Engineer: How does an antibody grip a helical surface crowded with acidic side chains, with basic ones scattered among them? That is the problem posed by the glucose-like IIB component of a PTS system from Actinomycetes.

The target: MQMPDPHAIMQALGGRDNIVSIVGCITRVRVEVADPSAVSDSGLRCDGVVGVVRSGKVVQVVIGPSADELAEQLNDLEKDK

The starting Fv: VH: QVQLQQSGADLVRPGASVKLSCTASGFTITDYNMHWVKQRPEQGLEWIGRIDPKNGQTKYAPKFQDKATLTADTSSNTAYLQLSSLTSEDTAVYYCGRLSERASWGQGTTLTVSS VL: DIVMTQSQKLMSTSVGDRVSITCKASQIVGKMVAWYQQKPGQSPKPLIYLASTRHTGVPDRFTGSGSGTDFTLTINNVQSDDLADYFCLQSFISPRTFGAGTKLELK

Structure prediction before any mutation:
């Protein structure tokens, strides 16, 4: 299973304006969002995503060992506007 | 209007170091990753790395990890590329810029390394 | 590293023609591909990002297509001003990597 498409994940998280923070945590990418209602669960369940765990403004995208690479690419997408 | 003004052409001896600059106007560099790219006629375009000037975090292509150092000075809105232990392989044009949707590249700096 | 292969190094065409420049990634890169135009003595100029979205100011005769591994830049109604080198860039996985370029010249 390959790393998920970072652009698809960013869109599913509600776009770059909805992102407060993105951190890689071993097998997960932990994202704090501004508006949890803008997050698309169905969009997050794409190729390479094992699971999604949500609590309040926190979205954890479970992808396995590529989590740090995905977090880096998502942070780059936020900064490569 | 967005502009990236790079430092002028430079002629250096092998073994030296050089620090190339890239000053932005029309935007604040802390809002973007700043990228550096090397261009040689036979090897084409090679991505060196990028810096996030807000926090100083860098990412390098592996072949440049021991050659290049990226820094930024937010007070002068300027990104820097330092190249060490120069050889003839470092003779190239070096570009700085933003990538993706708001891509904008500087005019390039020609570096010549000659004995 | 992902290798971006532009199999045609040189293409000759005529004004008014349609040309397609291809770029193939050595592994899947989704839609994270950009296209650049470079004329002699100038910095690269952005044409396309996210495989198919034109940058502001780029004429609509430039179109990008593809996803996954196979990408195409199509120039419809080629103009003399389109004489340049064209490069693809993948930004899916670090290090970002460019194709070797395709030079477009007029007959």
């Amino acid at each position: 299973m390959q790393m998920p498409d970072p652009h698809a994940i960013m869109q599913a998280l509600g776009g770059r304006d909805n992102i407060v923070s993105i951190v890689g945590c071993i097998t997960r990418v932990r994202v704090e969002v501004a508006d949890p209602s803008a997050v698309s669960d169905s969009g997050l369940r794409c190729d390479g995503v094992v699971g999604v765990v949500r609590s309040g403004k926190v979205v954890q995208v479970v992808i396995g060992p590529s989590a740090d690479e995905l977090a880096e690419q998502l942070n780059d997408l936020e900064k490569d506007k | 209007q967005v502009q990236l003004q790079q430092s002028g052409a430079d002629l250096v001896r092998p073994g030296a170091s050089v620090k190339l600059s890239c000053t932005a106007s029309g935007f604040t560099i802390t809002d973007y990753n700043m990228h550096w790219v090397k261009q040689r006629p036979e090897q084409g375009l090679e991505w060196i790395g990028r810096i996030d000037p807000k926090n100083g975090q860098t990412k390098y292509a592996p072949k440049f990890q021991d050659k290049a150092t990226l820094t930024a000075d937010t007070s002068s809105n300027t990104a820097y590329l330092q190249l060490s232990s120069l050889t003839s392989e470092d003779t190239a044009v070096y570009y700085c810029g933003r990538l993706s949707e708001r891509a904008s590249w500087g005019q390039g700096t020609t570096l010549t390394v000659s004995s | 590293d992902i290798v971006m292969t532009q199999s045609q190094k040189l293409m000759s065409t005529s004004v008014g023609d349609r040309v397609s420049i291809t770029c193939k990634a050595s592994q899947i890169v989704g839609k994270m591909v950009a296209w650049y135009q470079q004329k002699p003595g100038q910095s690269p100029k952005p044409l396309i990002y996210l495989a198919s979205t034109r940058h502001t100011g780029v004429p609509d005769r430039f179109t990008g297509s593809g996803s996954g591994t196979d990408f195409t830049l199509t120039i419809n109604n080629v103009q003399s001003d389109d004489l340049a080198d064209y490069f693809c860039l993948q930004s899916f996985i670090s290090p970002r990597t460019f194709g070797a370029g395709t030079k477009l010249e007029l007959k």

Analyst: Every structure and binding effect here is a computer prediction rather than a measurement. Numbering runs sequentially along each chain, and residues not marked heavy or light are the target's.

Engineer: What does heavy N33W/D52N do?

Analyst: It is inferior to the start by the score. Originally, heavy N33 hydrogen-bonds to D76 and the K79 backbone, while heavy D52 forms a salt bridge with K79. The variant has no reliable pose; tryptophan may be too bulky for the asparagine's place.

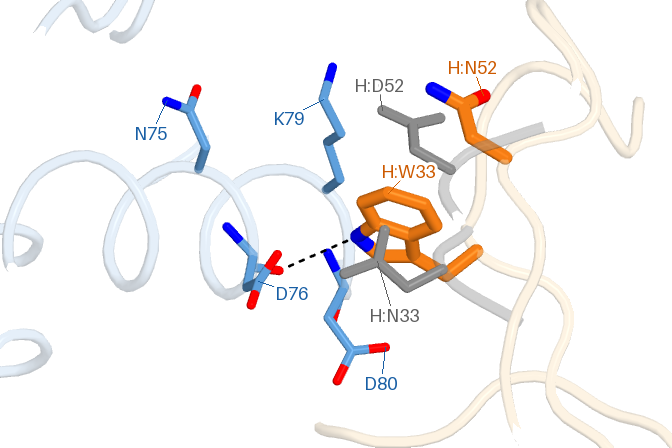
Heavy N33W/D52N near target D76, K79 and D80, with old side chains gray, new ones orange and target residues blue. Each close-up shows one of several predicted models, with close polar atoms joined by dashes; some don't hold up in repeat predictions, and the text doesn't count them.

Engineer: And heavy S100G with light F92Y/R96Y?

Analyst: That is superior by the score and becomes the running best. Heavy S100 loses its hydrogen bond to the D80 backbone, light R96 its salt bridge to D80, and light F92 its packing on M3, D5 and P6. The replacements only graze the target, so the contacts leave the gain unexplained.

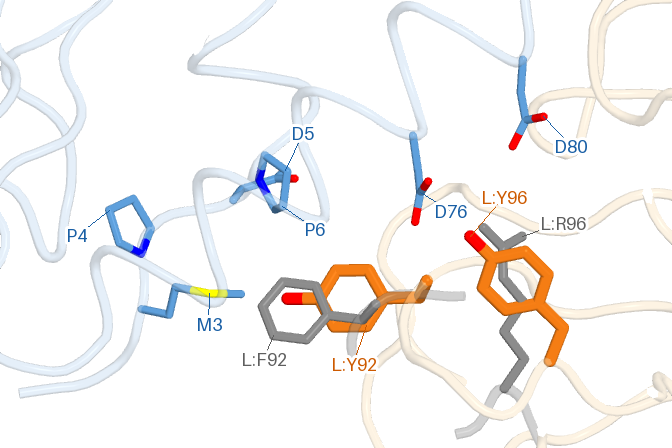
Light F92Y/R96Y with target M3, D5, P6, D76 and D80.

Engineer: From there, heavy N33Y with light L50I?

Analyst: Far less likely to bind, by the model, and no convincing pose emerges. Light L50 only brushes H7, so I suspect the ring replacing heavy N33 and its hydrogen bond to D76.

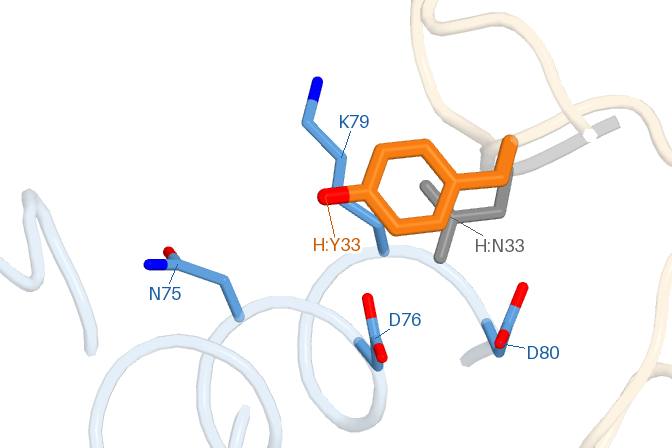
Heavy N33Y among target N75, D76, K79 and D80.

Engineer: What about heavy N33I/K59R with light I93R?

Analyst: By the score it is far inferior, and its placement is uncertain. In the running best, heavy K59 pairs with E72 and light I93 skims E69 and Q73. Isoleucine cannot supply the side-chain hydrogen bond of heavy N33, a plausible but unisolated cause.

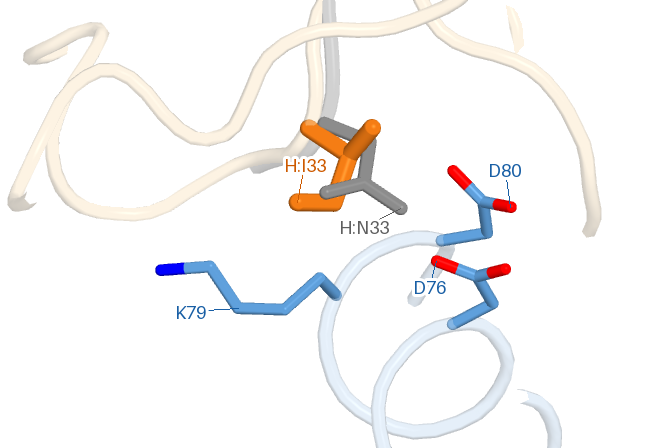
Heavy N33I, laid onto the earlier design's pose, near target D76, K79 and D80.

Engineer: Heavy R50Y/E101D?

Analyst: The model finds it much less likely to bind and settles on no pose. Heavy R50 forms salt bridges with E72 and D76, and heavy E101 with R16. Tyrosine removes the positive charge and aspartate shortens the acid's reach; either could matter.

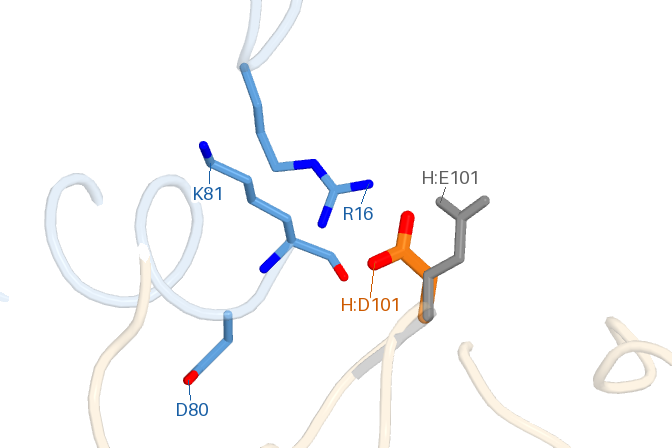
Heavy E101D, laid onto the earlier design's pose, near target R16, D80 and K81.

Engineer: How does heavy L99Y/E101Y with light L50D fare?

Analyst: It is far superior by the score, and all three mutations carry forward. Heavy Y101 gives up the glutamate's salt bridge to R16, but keeps the backbone hydrogen bond to K81 and packs against that lysine. Light D50 takes over R16, a division of labor that may explain the gain.

Heavy Y99, like the leucine, only skirts D80. Elsewhere, light Y96 gains a hydrogen bond to D80, while heavy N33 and heavy R102 lose backbone bonds to K79 and K81, respectively.

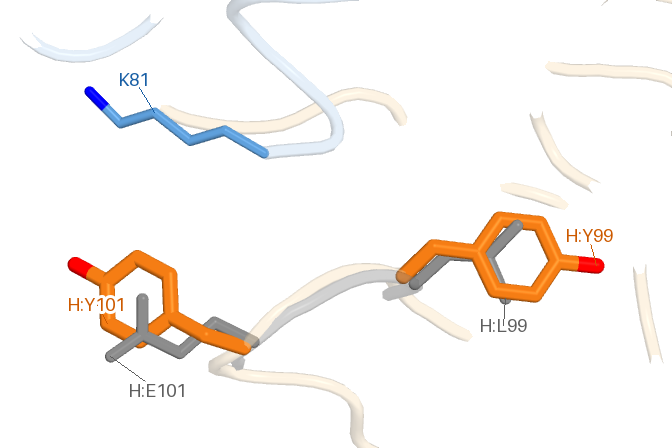
Heavy L99Y/E101Y beside target K81, with the old binder laid onto the new pose.

Engineer: Next, heavy K59R with light I93T?

Analyst: More likely to bind, by the model, so this is now the running best. Heavy K59 at this stage rests on E72 and pairs with D76; arginine's broad guanidinium forms salt bridges with E69, E72 and D76 together. That seems the likelier contributor, since light T93 makes no lasting contact where isoleucine brushed Q73.

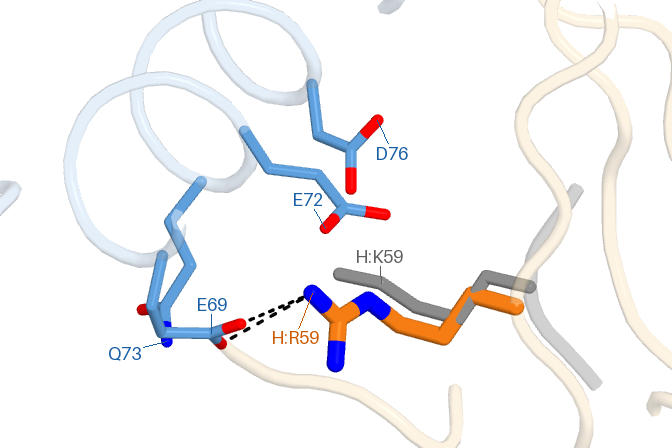
Heavy K59R with target E69, E72, Q73 and D76.

Engineer: What happens with heavy G100S/Y101S?

Analyst: The score rates it inferior. Both serines add hydrogen bonds to the target backbone, at D80 and K81, and heavy S100 lies against K81. Those additions apparently do not compensate for losing the ring of heavy Y101 against that lysine.

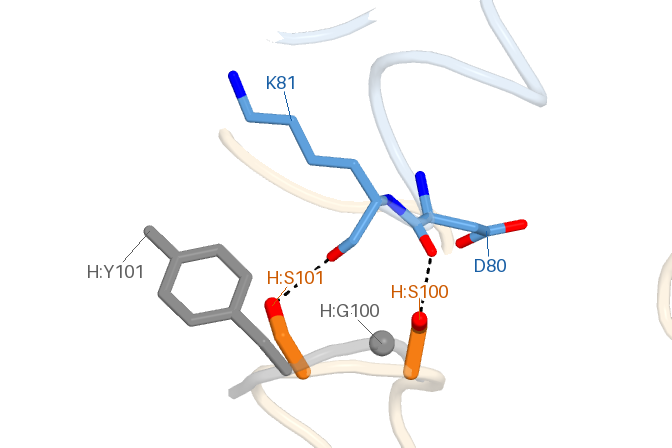
Heavy G100S/Y101S beside target D80 and K81.

Engineer: And heavy D31Q/Y32F with light D50W?

Analyst: Binding is far less likely, by the model, with no dependable pose. Heavy D31 and heavy Y32 hardly reach K79, whereas light D50 pairs with R16. Losing that acid is my leading guess.

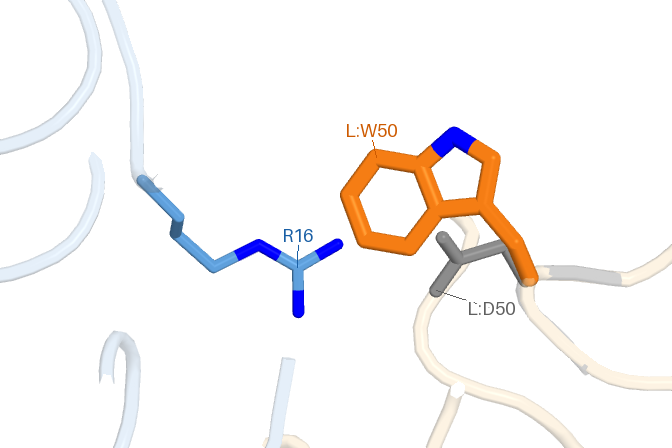
Light D50W, laid onto the earlier design's pose, near target R16.

Engineer: Heavy Y32T/D52W?

Analyst: This variant is superior by the score and replaces the running best. Heavy W52 lies against K79 without the aspartate's salt bridge, perhaps because an indole suits lysine's long hydrocarbon stem. Heavy T32 stays marginal, like the tyrosine.

Heavy N33 gains a hydrogen bond to D80, and heavy Y99 now packs there. Heavy T30 loses its backbone bond to K79, but a close approach of like charges, heavy K54 and K79, also disappears.

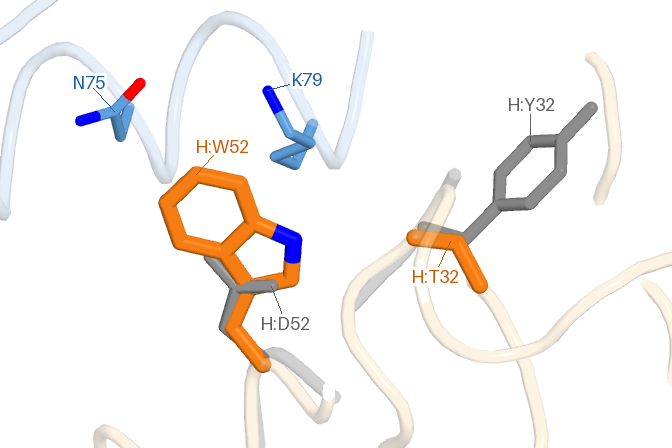
Heavy Y32T/D52W near target N75 and K79.

Engineer: What about light D50Q/Y92T?

Analyst: It comes out far inferior by the score, without a trustworthy pose. Neutral glutamine cannot keep the salt bridge from light D50 to R16. Light Y92, which by now lies against H7 and hydrogen-bonds to it through the backbone, loses its ring. Both changes could contribute.

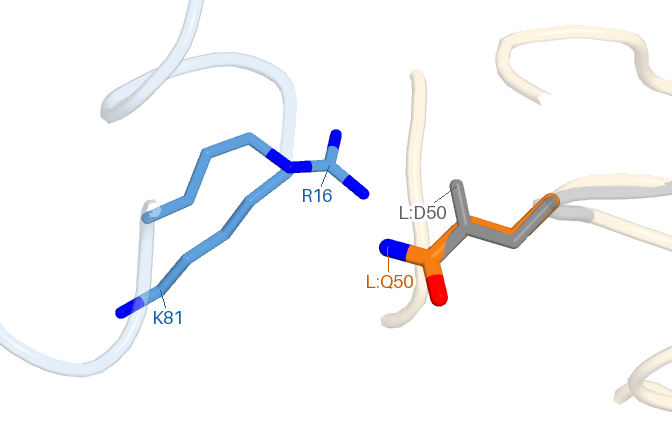
Light D50Q, laid onto the earlier design's pose, near target R16 and K81.

Engineer: And heavy Y99F/Y101R?

Analyst: Much less likely to bind, by the model. Heavy F99 retains little of the tyrosine's contact with D80, and light Y96 loses both its hydrogen bond and its packing there. Heavy R101 keeps the backbone bond to K81 but no longer packs against it, and a positive charge probably suits that lysine poorly.

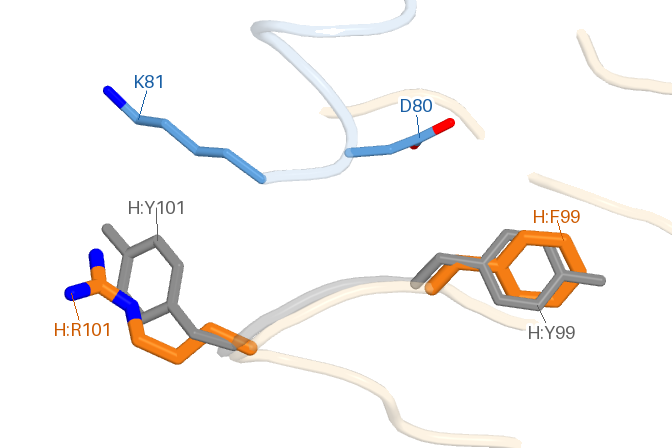
Heavy Y99F/Y101R beside target D80 and K81.

Engineer: How about heavy R50Y/T58A/Y99L?

Analyst: The score puts it far below the running best, and the pose is unresolved. Heavy T58 scarcely meets E72, so the likelier costs are the salt bridges of heavy R50 and the ring of heavy Y99 against D80.

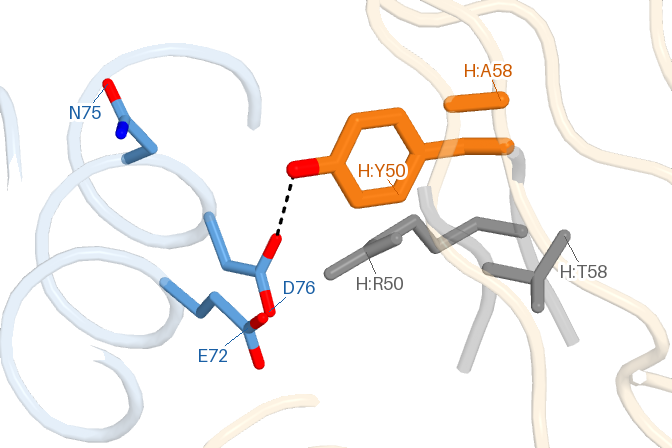
Heavy R50Y/T58A near target E72, N75 and D76.

Engineer: Heavy D31Q/R50Y?

Analyst: Far inferior by the score. Heavy Y50 touches and hydrogen-bonds to D76, but the arginine's salt bridges to E72 and D76 are gone. Heavy N33 also loses its bond to D76, and heavy Q57 its packing on E72. Heavy Q31 sheds only a faint contact with K79, so the missing charge is the more plausible cause.

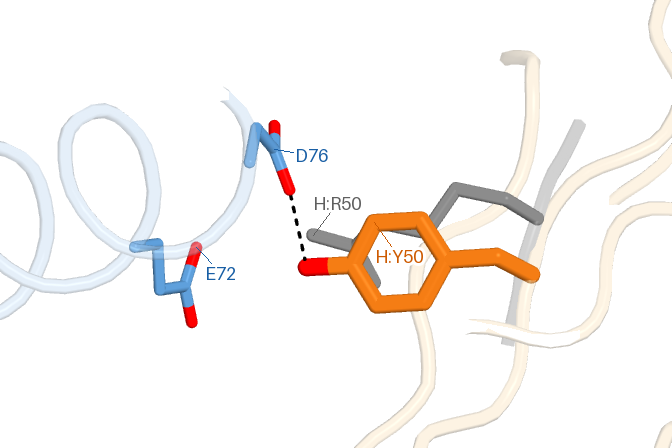
Heavy R50Y with target E72 and D76.

Engineer: And heavy N33Y/R59K with light Y92F?

Analyst: The model makes it far less likely to bind and offers no firm pose. It replaces the amide of heavy N33 that links D76 and D80, the guanidinium of heavy R59 spanning the acidic patch, and light Y92 against H7. Their effects cannot be separated.

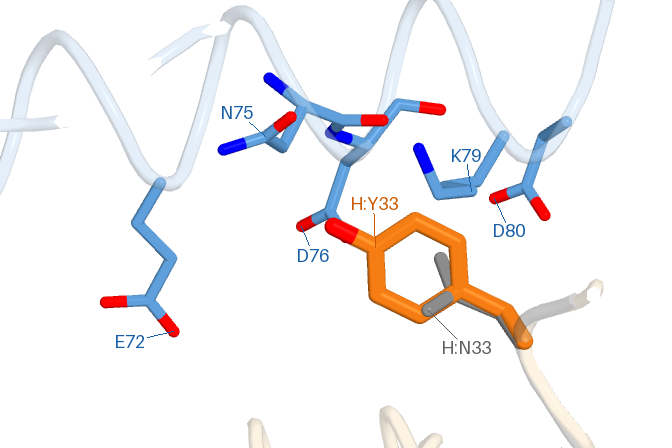
Heavy N33Y, laid onto the earlier design's pose, among target E72, D76, K79 and D80.

Engineer: Which design is best overall?

Analyst: The one carrying heavy Y32T/D52W/K59R/L99Y/S100G/E101Y and light L50D/F92Y/I93T/R96Y. It is far superior to the start by the score, with a confidently predicted interface.

Its sequence: VH: QVQLQQSGADLVRPGASVKLSCTASGFTITDTNMHWVKQRPEQGLEWIGRIWPKNGQTRYAPKFQDKATLTADTSSNTAYLQLSSLTSEDTAVYYCGRYGYRASWGQGTTLTVSS VL: DIVMTQSQKLMSTSVGDRVSITCKASQIVGKMVAWYQQKPGQSPKPLIYDASTRHTGVPDRFTGSGSGTDFTLTINNVQSDDLADYFCLQSYTSPYTFGAGTKLELK

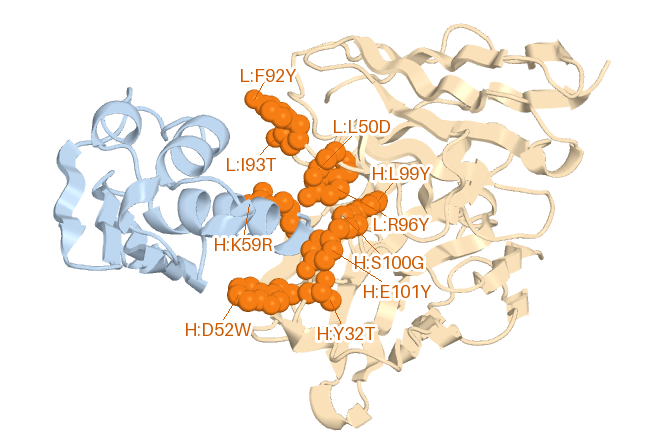
The final complex, target pale blue and binder pale orange, with side chains that differ from the start as orange spheres.

Engineer: So what does this target want from a binder?

Analyst: The predictions favor arginines at heavy 50 and 59 for the acidic patch of E69, E72 and D76, and an acid at light 50 for R16. They favor compact hydrogen-bond donors too: heavy N33 for D76 and D80, with heavy H35 and light Y96 also serving D80.

Against the lysines they favor aromatic rings, heavy W52 on K79 and heavy Y101 on K81. Heavy Y99 on D80, light Y92 on H7 and light M32 on L77 round out the packing.

Although the mutations always come in groups, the pattern argues against bulky or greasy residues at heavy 33, neutralizing heavy R50 or light D50, and trading heavy Y101 for a small or positive side chain.